Designing a nanobody against a DUF2507 domain-containing protein

A tryptophan stands out on a helical face of the target, a DUF2507 domain-containing protein, amid aliphatic and charged side chains. Every structure and binding effect described here is inferred by computation, and none is measured.

Target sequence: MSQELTQNVSAFGYELIRDHILSSILGKNEEDILYWAGKELARKFPATTIEEVLQFFADASWGILTLDKQSKDEAFFTLSGAEDLLHITHRCFRLEAGFLAEQHQNMSGLLTECLDDKHERKNSVTFHVKWDLKDPIER

Starting nanobody: QLQLVESGGGLVQAGGSLRLSCTASGSALFMGWFRQGPGKEREFVAVIAVDSGDTKYVDSVKGRFTISRDNAKNTLYLQMNSLKSEDTAVYYCAALSIGTPVGLYWGKGTRVTVSS

Predicted starting complex, target first:
Amino acid sequence: MSQELTQNVSAFGYELIRDHILSSILGKNEEDILYWAGKELARKFPATTIEEVLQFFADASWGILTLDKQSKDEAFFTLSGAEDLLHITHRCFRLEAGFLAEQHQNMSGLLTECLDDKHERKNSVTFHVKWDLKDPIER
Amino acid sequence: QLQLVESGGGLVQAGGSLRLSCTASGSALFMGWFRQGPGKEREFVAVIAVDSGDTKYVDSVKGRFTISRDNAKNTLYLQMNSLKSEDTAVYYCAALSIGTPVGLYWGKGTRVTVSS
Repeated sequence: MSQELTQNVSAFGYELIRDHILSSILGKNEEDILYWAGKELARKFPATTIEEVLQFFADASWGILTLDKQSKDEAFFTLSGAEDLLHITHRCFRLEAGFLAEQHQNMSGLLTECLDDKHERKNSVTFHVKWDLKDPIER
Repeated sequence: QLQLVESGGGLVQAGGSLRLSCTASGSALFMGWFRQGPGKEREFVAVIAVDSGDTKYVDSVKGRFTISRDNAKNTLYLQMNSLKSEDTAVYYCAALSIGTPVGLYWGKGTRVTVSS
């Protein structure tokens, strides 16, 4: 994106959908549905590298995602952002978690899941991506 | 810009069946059905991912309702079987569009009344 495009996106409109409308109409189903939806988004917008995933977060205005550490069967990412992280308390980050899980699963071929953990004092969210070295998916 | 037009609502006896339709004027990433019963807030019923065809349902309708889509007609369906009085509601079609602008779009709703 940006690469050269100046787009005005209404932050208030996005916040209304993400933080208020979806939360209200999905109710107790919000976490499950958003995790599922994040995986569907990753299938629609597949990445081939971690750098493409980080760029997608920026392009989608999800925030600044950084890879903190990675081992053979897990990885930790931190999501932060400028002033937009005002909404961290109210926002359900299962969408981003599902997206990360599915993108890693696509790249590795291994069954992958992701947990999110909000850190309100730090205005950040940590994503713990975990995969099973013994459970390849069919591709 | 995305326009959604529902149809198929009506009066049906408990235990009966009804099929709702929703025709969309453009493309979406997700399409789904929500409902609002008398005196209640709008609640999720079912959703389909347009490209993959994967679906998700609220627990209270699993096994009774089936969401599906006809890609050629750009039409979303909800087949409702074994209807119960608690299924009485206005049913709304919704779509999450990646068009311009990106957004969540709603139809005007179609009323379903389940009588005992």

Numbering runs sequentially along each chain, without an antibody scheme, and residues belong to the nanobody unless marked as the target's. Each mutant is built on and compared with the template, the best design so far.

D51 forms a salt bridge with target K44, and S52 hydrogen-bonds to target E40. Is D51P + S52R at least as good as the template?

Result: No, it is predicted to fall far short, with no reliable binding mode. Losing both polar partners may be responsible, but the replacements cannot be judged separately.

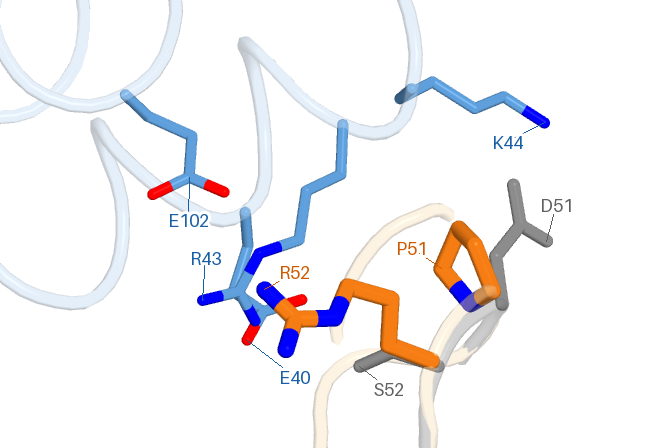
D51P + S52R is overlaid on the template's pose, with old side chains gray, new ones orange, and target E40, R43, K44 and E102 blue. Throughout, dashed lines are the polar contacts of just the one model drawn; the text counts only contacts that most of the models share.

L29 rests against target K44. How does L29M affect the bound state?

Result: The modelled complex is stabilised, and this mutant becomes the template. M29 reaches target L41 as well as K44, while I98 gains contact with target K44 and F45. The longer, flexible side chain probably fills this patch better.

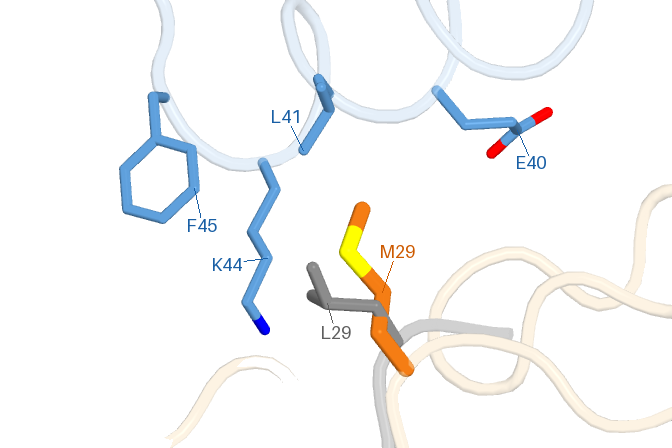
L29M is shown with target E40, L41, K44 and F45.

I98 now lies against target K44 and F45. Which way does affinity move with I98D?

Result: Predicted affinity drops sharply, and no dependable placement emerges. Although aspartate could pair with lysine, this spot seems to need nonpolar contact with the lysine's carbon chain and the aromatic ring.

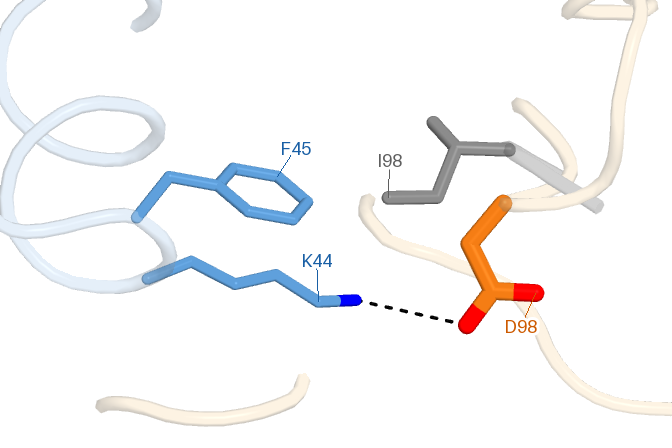
I98D is shown with target K44 and F45.

A49 sits against target W36 and E40. Does A49R measure up to the template?

Result: No, it is computed to be far worse and has no convincing pose. Arginine probably lacks room here, whatever its attraction to glutamate.

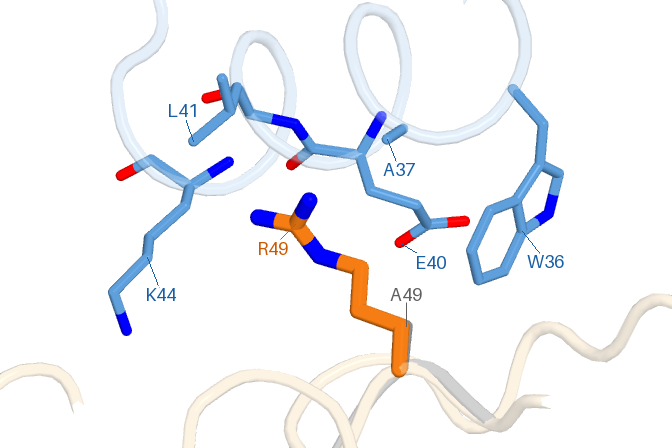
A49R is overlaid on the template's pose near target W36, A37 and E40.

D51 pairs with target K44, while P101 has no lasting target contact. What does D51W + P101M do to the bound state?

Result: The complex is predicted to be greatly destabilised, its arrangement uncertain. The lost salt bridge is a plausible cause, though removing proline could also alter its loop.

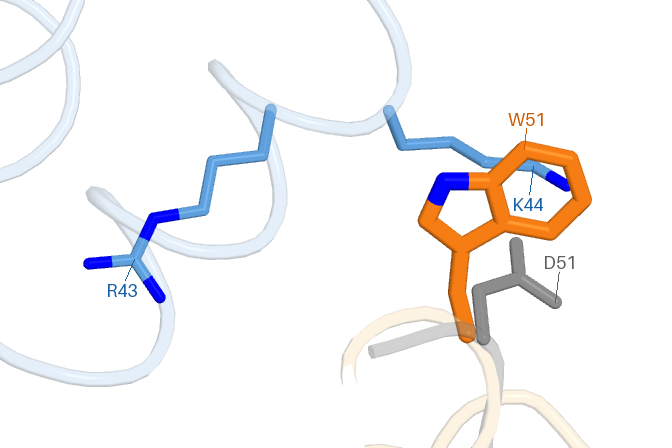
D51W is shown with target R43 and K44.

D54 hydrogen-bonds to target W36 and forms a salt bridge with target R43, but lies near the like charge of target E40. Where does D54S take affinity?

Result: Upward, by prediction, and the template takes on S54. Serine keeps the hydrogen bond and also nestles against target W36. Relief from repulsion apparently helps outweigh the lost salt bridge.

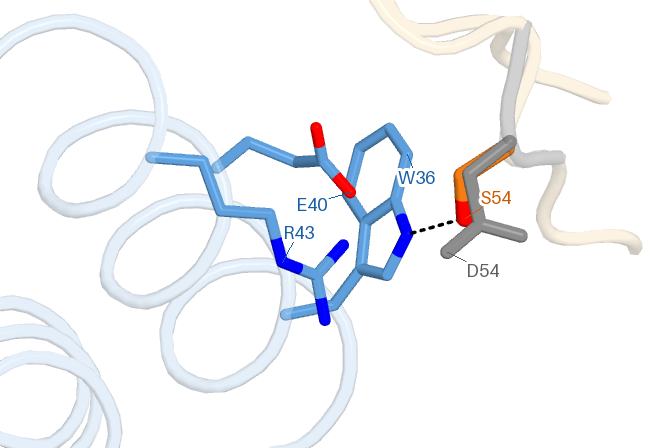
D54S is shown with target W36, E40 and R43.

F30 covers target W36, A37 and E40, while T55 only grazes that tryptophan. Can F30N + T55M match the template?

Result: No, it is predicted to fall far below, without a trustworthy pose. Suspicion falls on the lost aromatic ring, but this pair does not isolate it.

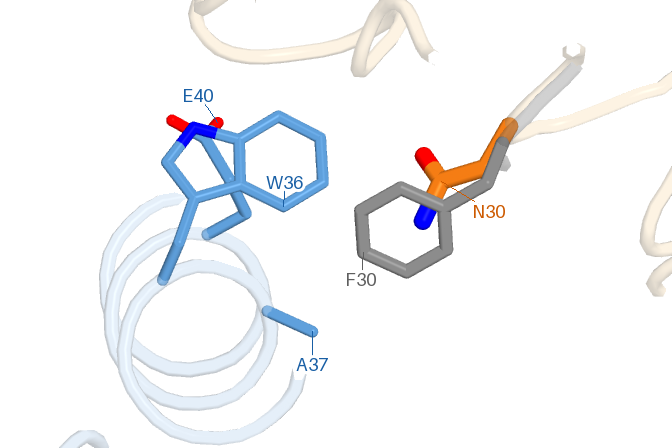
F30N is overlaid on the template's pose beside target W36, A37 and E40.

I48 makes only marginal contact with target W36. How does the bound state respond to I48L?

Result: Its computed stability is essentially unaltered, and the template keeps I48. Leucine is just as peripheral, which may explain the tolerance.

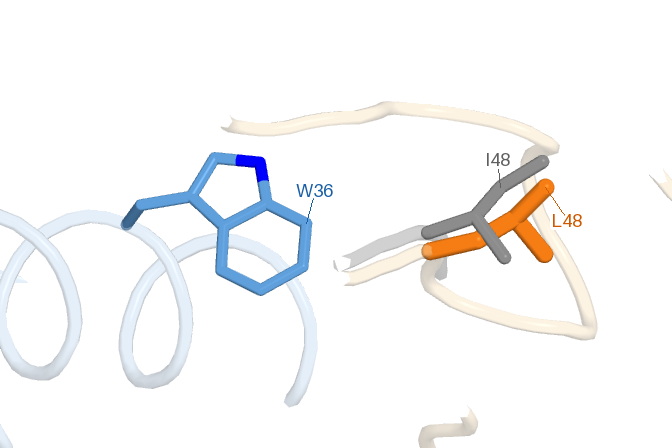
I48L is shown with target W36.

T55 brushes target W36, and G103 has no consistent target partner. Which way does affinity go with T55F + G103S?

Result: Predicted affinity rises, and both replacements enter the template. F55 still only brushes target W36, and S103 just reaches target I17. These faint contacts do not explain the gain.

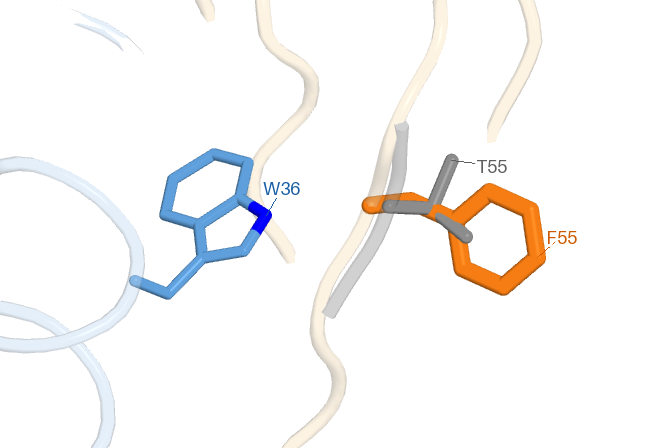
T55F is shown with target W36.

M29 now lies against target E40, L41 and K44. Is M29F at least the template's equal?

Result: Yes, it is predicted to roughly match the template, which retains M29. Phenylalanine meets the same residues, and I98 adds contact with target L41. The patch seems to accept either large nonpolar side chain.

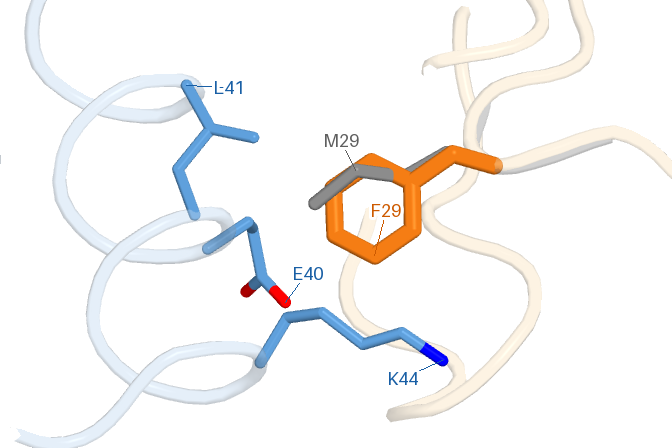
M29F is shown with target E40, L41 and K44.

S54 leans on target W36 and hydrogen-bonds to it. What is the impact of S54V on the bound state?

Result: The modelled complex is severely destabilised and has no well-defined geometry. Valine lacks a hydroxyl and branches close to the backbone, so lost hydrogen bonding or crowding may be responsible.

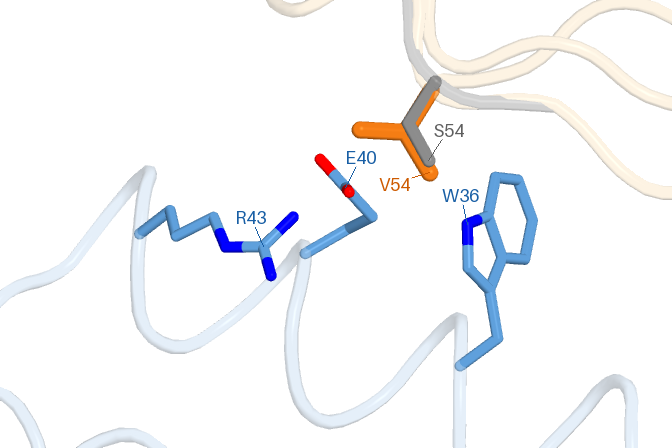
S54V is overlaid on the template's pose near target W36, E40 and R43.

A49 fits against target W36 and E40, while F55 skims the tryptophan. How does affinity shift with A49L + F55V?

Result: Steeply downward in the prediction, with no reliable placement. Crowding at position 49 would agree with A49R, although F55V may contribute.

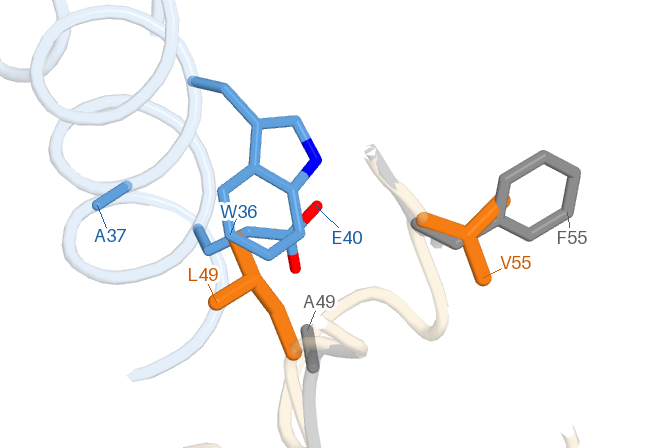
A49L + F55V is overlaid on the template's pose beside target W36, A37 and E40.

V102 lightly touches target I17. Does V102A hold level with the template?

Result: No, its predicted binding is weaker. Alanine keeps the same faint contact, so the contacts offer no clear explanation.

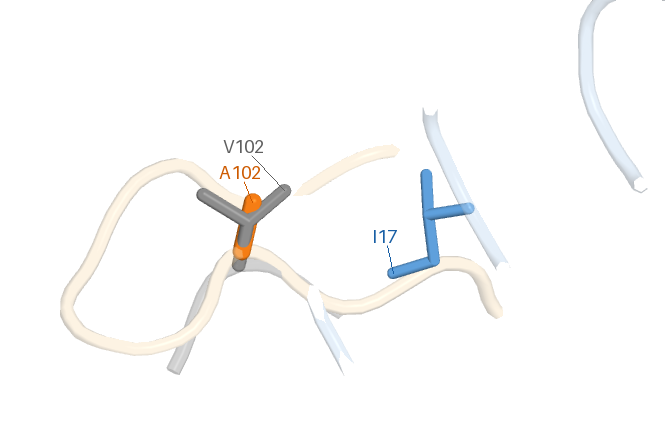
V102A is shown with target I17.

F30 presses against target W36, A37 and E40. How does F30N alone affect the bound state?

Result: The computed complex is greatly destabilised, leaving no credible pose. This replacement is damaging even without T55M, probably because a small polar amide cannot supply the ring's broad nonpolar surface.

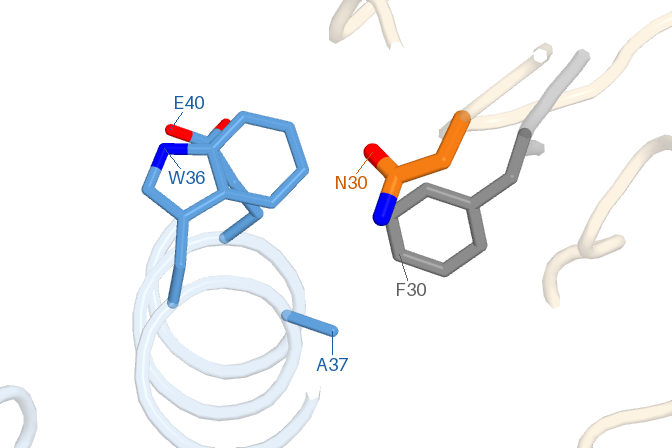
F30N is shown with target W36, A37 and E40.

F55 has only glancing contact with target W36. Which way does affinity move with F55T?

Result: Predicted affinity stays about level, and the template keeps F55. Threonine makes similarly slight contact. Since this reversal costs little, G103S probably accounts for the gain from T55F + G103S.

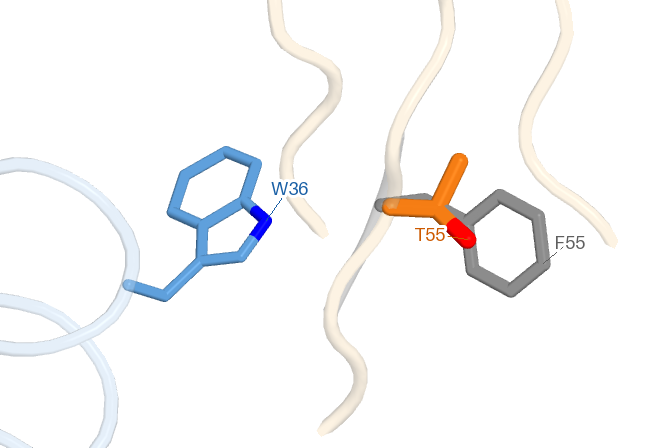
F55T is shown with target W36.

D51 holds its salt bridge to target K44. Is D51L as good as the template?

Result: No, it is predicted to be far weaker. Leucine still rests against target K44 but cannot pair with its charge, suggesting that charge matters more here than contact alone.

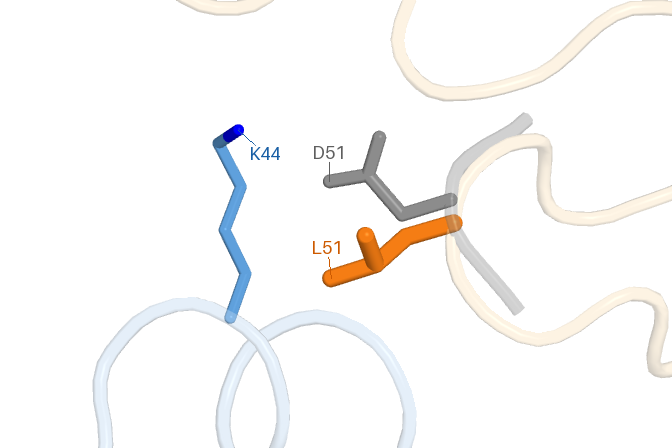
D51L is shown with target K44.

V47 abuts target W36. What happens to the bound state with V47P?

Result: It is predicted to be strongly destabilised, with no dependable binding mode. Proline lacks a backbone amide hydrogen and may distort the framework strand facing the tryptophan.

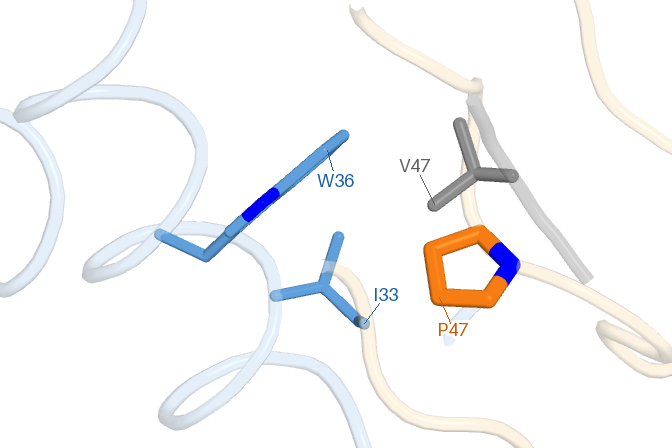
V47P is shown with target I33 and W36.

The best design overall carries L29M + D54S + T55F + G103S. It is predicted to bind far better than the start, through a confidently modelled interface.

Final sequence: QLQLVESGGGLVQAGGSLRLSCTASGSAMFMGWFRQGPGKEREFVAVIAVDSGSFKYVDSVKGRFTISRDNAKNTLYLQMNSLKSEDTAVYYCAALSIGTPVSLYWGKGTRVTVSS

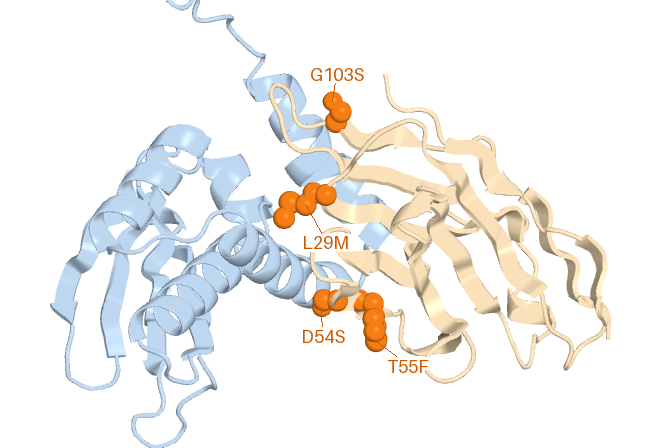
The final complex shows the target in pale blue, the nanobody in pale orange, and side chains that differ from the start as orange spheres.

The predictions favor a binder that surrounds target W36 with an aromatic F30, a small A49, a nonpolar V47 and a small, neutral hydrogen-bonding residue at 54. Around target K44, they favor an acidic D51, a hydrophobic I98, and methionine or phenylalanine at 29. Valine at 102 and probably serine at 103 help for unclear reasons, while 48 accepts isoleucine or leucine and 55 accepts threonine or phenylalanine.

The modelled interface also includes contacts never tested individually. F34, F44 and W106 cover the patch around target I25 and L26, S52 hydrogen-bonds to target E40, and K56 pairs with target D32 while lying along target I33 and W36.

The predictions disfavor bulk at 49, proline at 47, asparagine at 30, aspartate at 98, loss of the charge at 51, and either aspartate or valine at 54.